The starting design was a nanobody (VHH) directed at a bis(5'-adenosyl)-triphosphatase from Malvaceae. All structures and outcomes here were computed, and none was measured.

Target sequence: MTKLQLLYPLGLGLGGPFCFINFCRRGFQTIPLSGGASPAKMSTEFYSFGPYKIDPKEVFYSTPLSYAMVNLRPVVPGHVLVCPRREVKRFADLTVEETQDLWLTAQKIGGRLECFHKASSLTFTIQDGPKAGQTVPHVHIHILPRKDGDFERNDEIYDEM

Starting design: QLQLVESGGGLVQAGGSLRLSCTASGFSYLMGWFRQGPGKEREFVASIEEDFGTTFYADSVKGRFTISRDNAKNTLYLQMNSLKSEDTAVYYCATTGGDGGFIGTPEDYAYWGKGTRVTVSS

Predicted structure:
Amino acid sequence: MTKLQLLYPLGLGLGGPFCFINFCRRGFQTIPLSGGASPAKMSTEFYSFGPYKIDPKEVFYSTPLSYAMVNLRPVVPGHVLVCPRREVKRFADLTVEETQDLWLTAQKIGGRLECFHKASSLTFTIQDGPKAGQTVPHVHIHILPRKDGDFERNDEIYDEM
Amino acid sequence: QLQLVESGGGLVQAGGSLRLSCTASGFSYLMGWFRQGPGKEREFVASIEEDFGTTFYADSVKGRFTISRDNAKNTLYLQMNSLKSEDTAVYYCATTGGDGGFIGTPEDYAYWGKGTRVTVSS
């Protein structure tokens, strides 16, 4: 169990050698459990993930075109998904703007996950289509922080997905 | 240059209410409130998305605070009810520099107001 007291004082020194530790933890600890109704928009208070509706409290990153959530069945600590907001089944059906936003979002989130989990590498992958292992018909980028010894063989991670 | 101006802070008794306002020349995709208590680091309070209006709250304020916006007036609000002494802080209005970001992370908010002080006396 990580000691939160150690991380909180270090977060006050964001300009020093600990500048990203508190930030990384905040990115995953500050997602509210109760999203209230917004006066500006009352008709859609969830994010689509294929046939599933994702409660906003599971979402920790958002853009007009994309969102990110923690995987319900993580393969490694920090396994997250980056999804387009629009329900799009296949990667090729994304617009240019959606494709750019999705990958730039993944790039930014990946850097923060690598820092937070003290990892030294990242796996970014899309399983596009049923024969590639896509089980939810909605484009999603898996981001997995990688460390020495997480699997005996590097490719074993794909067996767990 | 984007400018954010908070107002509505003041002294209030515990259990009381205040409404903070933030008037801006514009907001980006995420708009929110952060606060900094005496001797503490800046912490997330609440935020709202521009397009979809989804609201997000820190655990310490949910059920007591309500974030809202008025697009016609370019104004962001924070209704604070059932105030506690722990809510004593300088409250900052902020918005992201781009079209999105981490919802509760100060580093993703590029534009900040100067803050308005809230003091909750017991």

Residues are numbered sequentially along each chain, not by an antibody scheme. Binder Gly101 and Ile103 made backbone-to-backbone hydrogen bonds with target Ser62 and Phe60, respectively. Between them, binder Phe102 rested against target strand residues Phe60 and Tyr61 and helix residues Lys108, Ile109 and Arg112. Binder Tyr29 and Glu49 both engaged target Ser62 and Arg85, while binder Asp108 formed salt bridges with target Lys108 and Arg112.

## Candidate 1

Asp51→Asn and Thr105→Asp changed two peripheral residues: Asp51 grazed target Lys41 and Pro64, and Thr105 grazed target Arg26, Gly27 and Arg112. Predicted affinity rose, and this became the parent sequence. In a shifted pose, Asn51 still skimmed target Pro64, while Asp105 formed a salt bridge with target Arg112. That charge pair is a plausible cause, though neither mutation was tested alone.

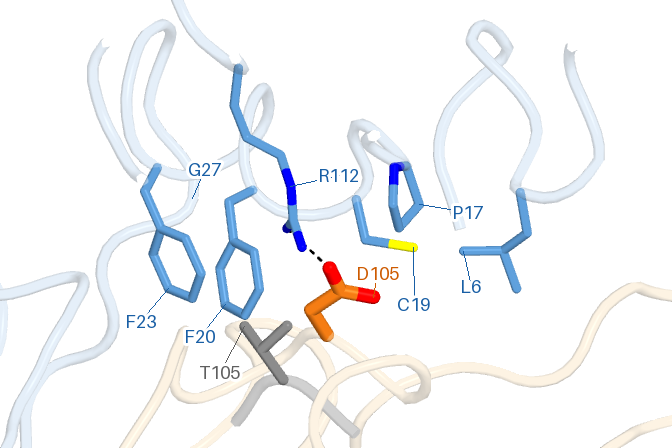
Thr105→Asp, with the old side chain gray, the new one orange, and target residues including Phe23, Gly27 and Arg112 blue. Throughout, dashed lines are the polar contacts of just the one model drawn; the text goes by what most predictions agree on, which may be fewer bonds.

## Candidate 2

Gly53→Arg replaced a residue that just brushed target Ser43. Predicted affinity was about the same, so the parent sequence stayed. The pose moved, but the arginine found no lasting partner.

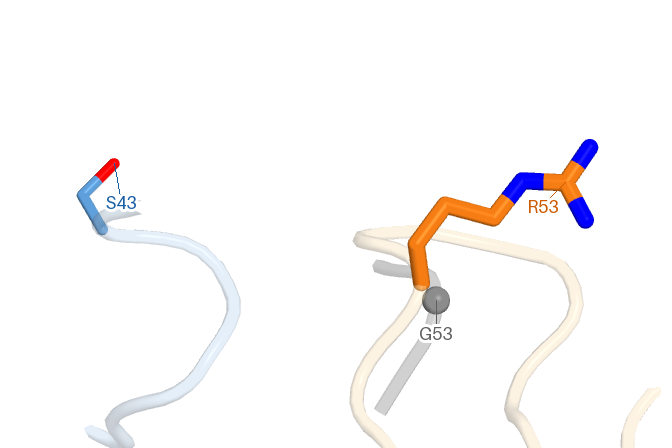
Gly53→Arg beside target Ser43.

## Candidate 3

Asp99→Tyr and Asp105→Met replaced an acid lying against target Pro64 and the one paired with target Arg112. The candidate scored below the parent sequence. The binder shifted, with Tyr99 against target Thr63, Pro64 and Asp101, and Met105 hardly reaching target Phe23 and Arg112. Losing the salt bridge probably outweighed the added packing.

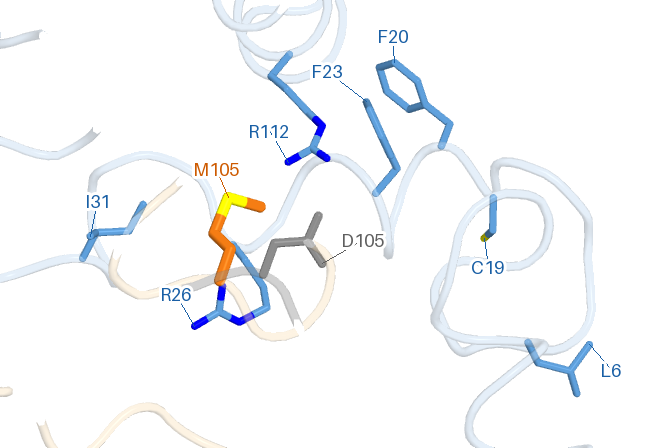
Asp105→Met near target Phe23, Arg26 and Arg112.

## Candidate 4

Asp99→Glu and Asp105→Asn altered the same partners of target Pro64 and Arg112 more conservatively. Predicted affinity fell. Glu99 held no stable contact, Asn105 made only glancing ones, and in the altered pose binder Glu49 lost its hydrogen bonds to target Tyr47 and Ser62. Together with candidate 3, this suggested that position 105 benefits from a negative charge.

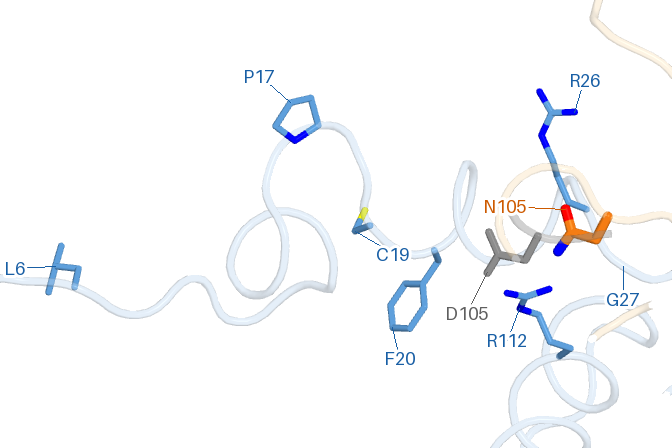
Asp105→Asn near target Arg26, Gly27 and Arg112.

## Candidate 5

Gly101→Tyr came with Pro106→Met. Gly101 bonded to the backbone of target Ser62, while Pro106 had no regular partner. Predicted affinity was far lower, and the binder could not be placed reliably. A bulky ring may have obstructed the backbone pairing, although losing proline could also have loosened the loop.

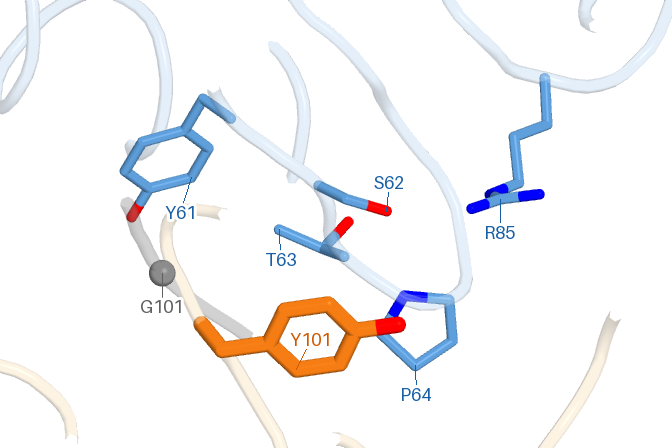
Gly101→Tyr, laid onto the parent's pose, near target Tyr61, Ser62 and Thr63.

## Candidate 6

Glu49→Leu was paired with Gly104→Asp. Glu49 hydrogen-bonded to target Tyr47 and Ser62 and formed a salt bridge with target Arg85, whereas Gly104 made no consistent contact. The pair scored far below the parent sequence, with no dependable pose. Leucine can make none of those polar bonds, a likely cause, though Asp104 may have contributed.

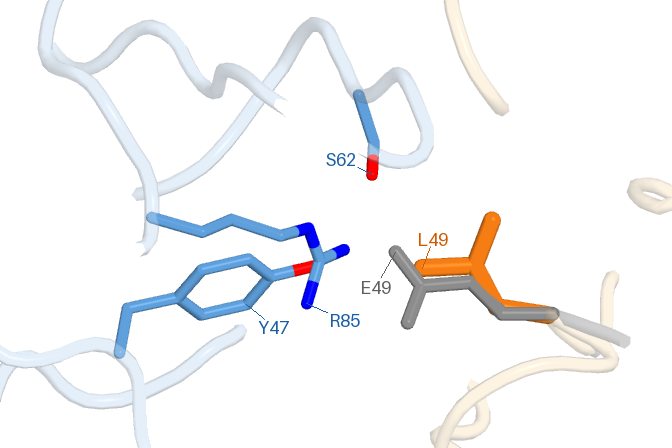
Glu49→Leu, laid onto the parent's pose, with target Tyr47, Ser62 and Arg85.

## Candidate 7

The mutations were Tyr29→Phe and Ile103→Pro. Tyr29 hydrogen-bonded to target Ser62, Arg85 and the Thr63 backbone, and Ile103 lay along target Val59 through Ser62. Predicted affinity fell sharply, leaving the binder's placement uncertain. Either mutation could explain this, since phenylalanine lacks tyrosine's hydroxyl and proline lacks the backbone NH used in strand pairing.

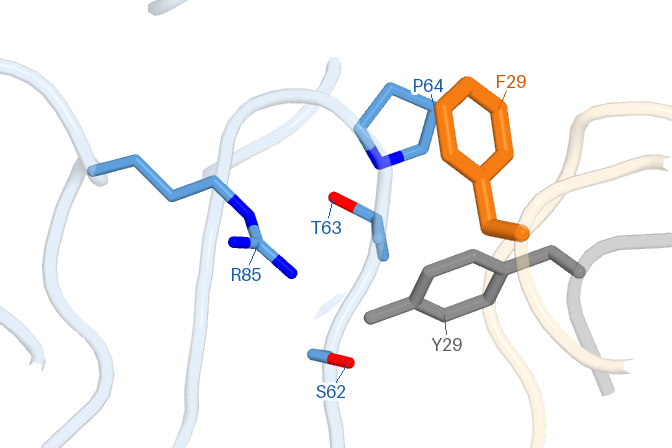
Tyr29→Phe with target Ser62, Thr63, Pro64 and Arg85.

## Candidate 8

Gly101→Asn changed only the backbone partner of target Ser62. Predicted affinity was much lower, and no convincing pose emerged. As candidate 5 had hinted, this position seems to need glycine's small size or backbone freedom.

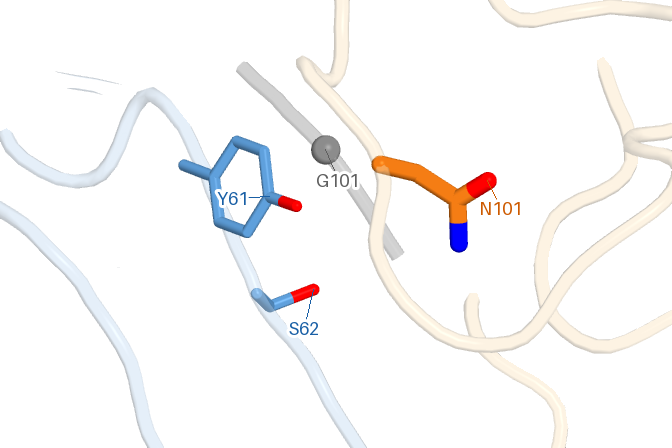
Gly101→Asn beside target Tyr61 and Ser62.

## Candidate 9

Phe52→Trp enlarged a ring resting on target Glu45 and Arg85. It scored about level with the parent sequence and was not kept. As the binder moved, Trp52 stayed against target Arg85 and hydrogen-bonded to the backbone of target Pro64, apparently for little net benefit.

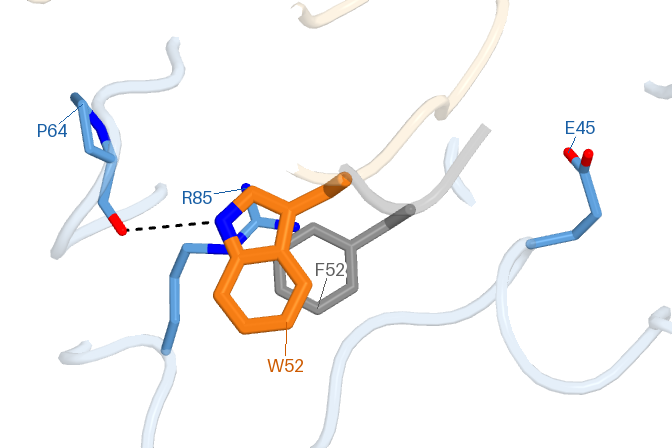
Phe52→Trp with target Glu45, Pro64 and Arg85.

## Candidate 10

Ile103→Tyr changed the residue that lay along target Val59 through Ser62 and bonded to the Phe60 backbone. Predicted affinity fell steeply, and the complex had no reliable arrangement. The longer aromatic side chain probably did not fit while the two backbones stayed paired.

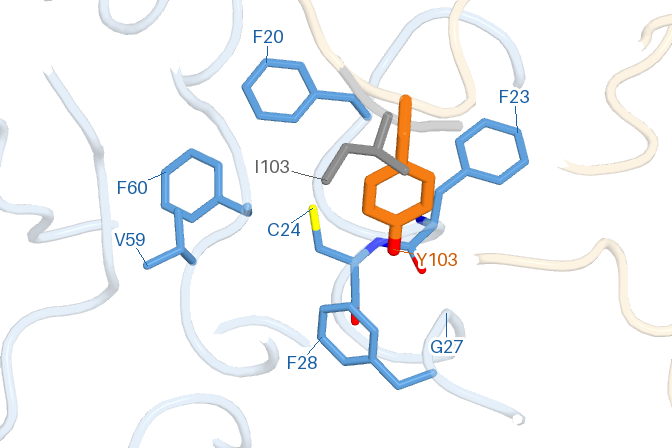
Ile103→Tyr near target Phe28, Val59 and Phe60.

## Candidate 11

Phe52→Glu substituted an acid for the ring on target Glu45 and Arg85. Predicted affinity was essentially unchanged, and the parent sequence stood. In a shifted pose Glu52 formed a salt bridge with target Arg85, perhaps just offsetting the lost packing.

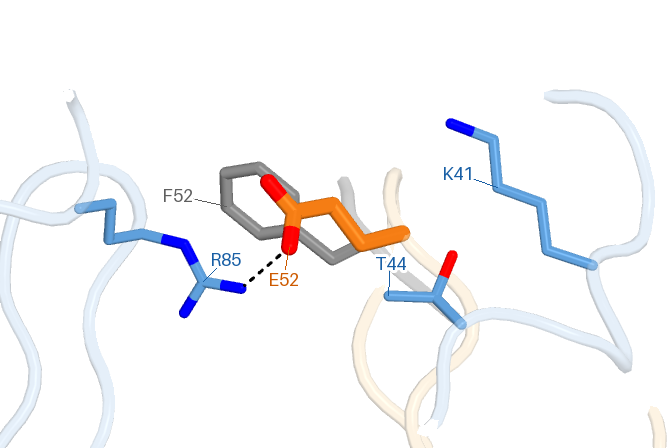
Phe52→Glu, with the old binder laid onto the new pose, near target Lys41, Thr44 and Arg85.

## Candidate 12

Glu49→Lys reversed the charge facing target Tyr47, Ser62 and Arg85. This scored far below the parent sequence and gave no trustworthy pose. Lysine would be expected to repel the target's arginine, and it cannot accept hydrogen bonds as a carboxylate does.

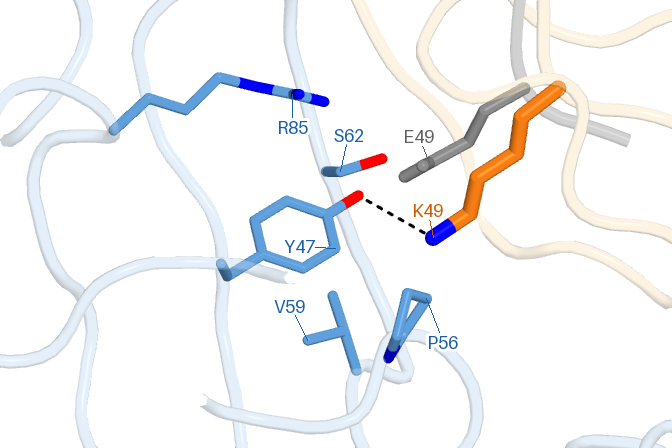
Glu49→Lys near target Tyr47, Ser62 and Arg85.

## Candidate 13

Ile103→Asn and Gly104→Tyr changed the residue lying along target Val59 through Ser62 and its unengaged neighbor. Predicted affinity was far lower. Asn103 scarcely reached target Phe60, Tyr104 leaned on target Phe23, and the displaced binder lost Tyr29's contacts with target Thr63. Losing the packing and backbone bond at position 103 probably mattered, though Tyr104 may share the blame.

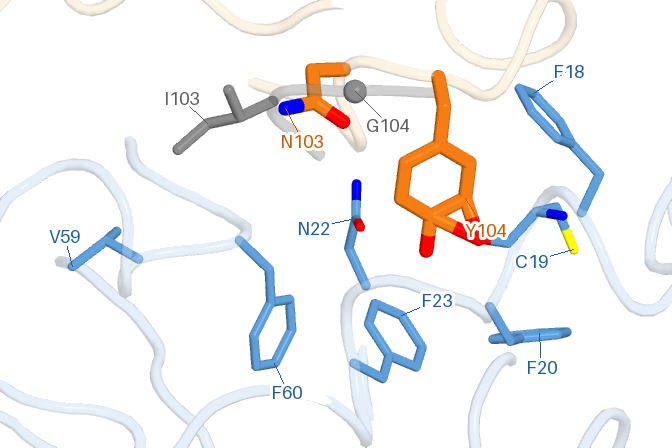
Ile103→Asn and Gly104→Tyr near target Phe23, Val59 and Phe60.

## Candidate 14

Gly53→Arg and Asp99→Glu were combined, replacing a faint contact with target Ser43 and packing against target Pro64. The combination scored above the parent sequence and replaced it. The pose shifted, but Arg53 only brushed target Glu45 and Glu99 only brushed target Pro64, so the contacts do not explain the gain. Since Arg53 alone had been neutral, Glu99 appears to have helped, at least in its company.

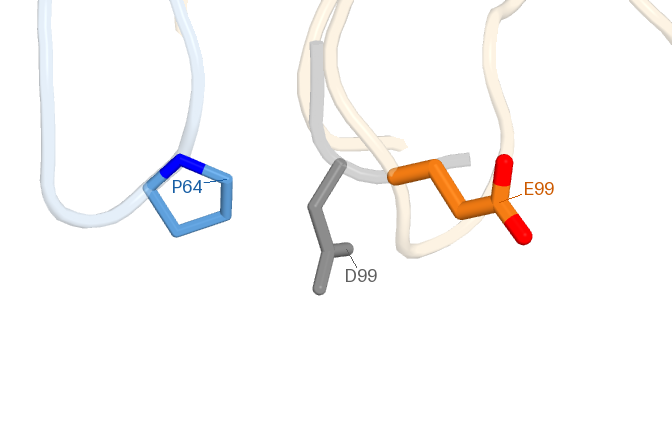
Asp99→Glu beside target Pro64.

## Candidate 15

Phe52→Gly removed a ring that by now only grazed target Glu45. Predicted affinity was higher, and the mutation was carried forward. Gly52 had no persistent contact, but neighboring Arg53 settled against target Glu45. Glycine may have given the arginine the room or flexibility to reach that acid.

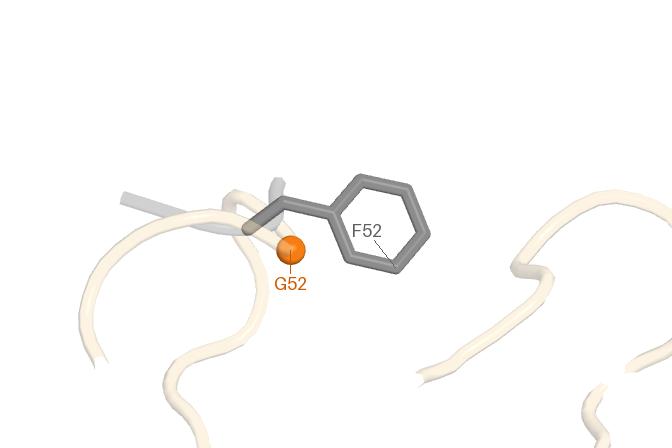
Phe52→Gly, with the old binder laid onto the new pose and no target residue near enough to draw.

## Candidate 16

Thr54→Val and Ile103→Trp altered one residue resting on target Tyr47 and Pro56 and another running along target Val59 through Ser62. Predicted affinity fell a long way. Val54 kept both of threonine's partners, whereas Trp103 packed only against target Phe60 and bonded to the Val59 backbone instead. The binder shifted, and its Phe102 lost target Gly27 and Phe28. Tryptophan's bulk is the likelier cause, though it was not tested alone.

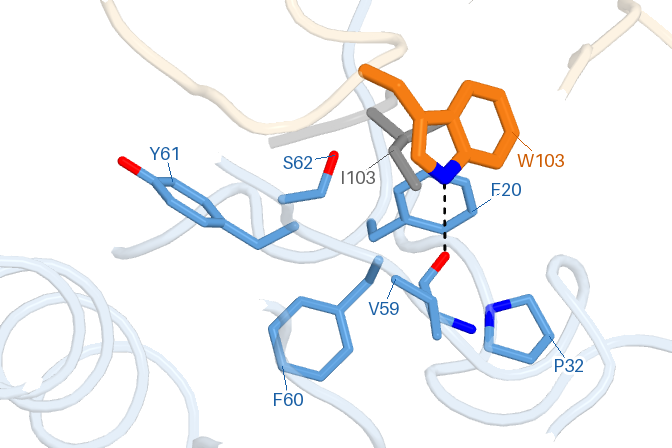
Ile103→Trp near target Val59, Phe60, Tyr61 and Ser62.

## The final design and what the predictions favor

Candidate 15 was the best design, with predicted affinity far higher than the start's and a confidently modelled interface. It carried Asp51→Asn, Phe52→Gly, Gly53→Arg, Asp99→Glu and Thr105→Asp.

Final design: QLQLVESGGGLVQAGGSLRLSCTASGFSYLMGWFRQGPGKEREFVASIEENGRTTFYADSVKGRFTISRDNAKNTLYLQMNSLKSEDTAVYYCATTGGEGGFIGDPEDYAYWGKGTRVTVSS

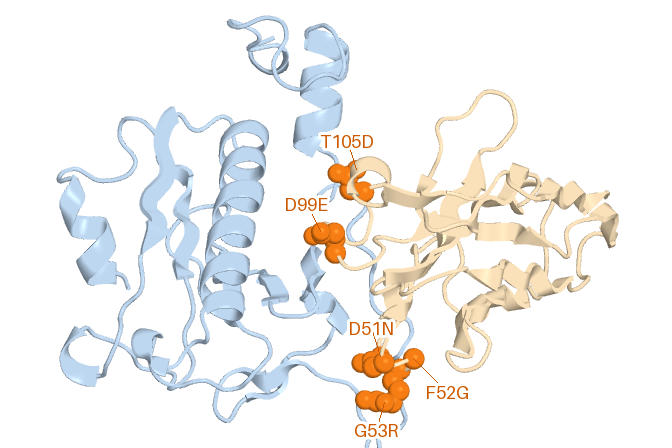
The final complex, with the target pale blue, the binder pale orange, and side chains that differ from the start as orange spheres.

The predictions favor a binder anchored on the target strand from Phe60 to Thr63. On the binder, that means glycine at 101 and a compact hydrophobic isoleucine at 103 for backbone pairing, with aromatic Phe102, never varied, between the target's strand and helix. They also favor an acid at binder position 49, facing target Tyr47, Ser62 and Arg85, and probably the hydroxyl of binder Tyr29.

Around this core, they favor complementary charges: in the final model, binder Asp105 paired with target Arg26 and Arg112, binder Asp108 with target Lys108, and binder Arg53 with target Glu45. Binder position 52 tolerated varied chemistry, with glycine preferred to phenylalanine beside Arg53. The changes to avoid, as predicted, are a side chain at 101, aromatic, polar or proline replacements at 103, and loss of the negative charge at 49 or 105.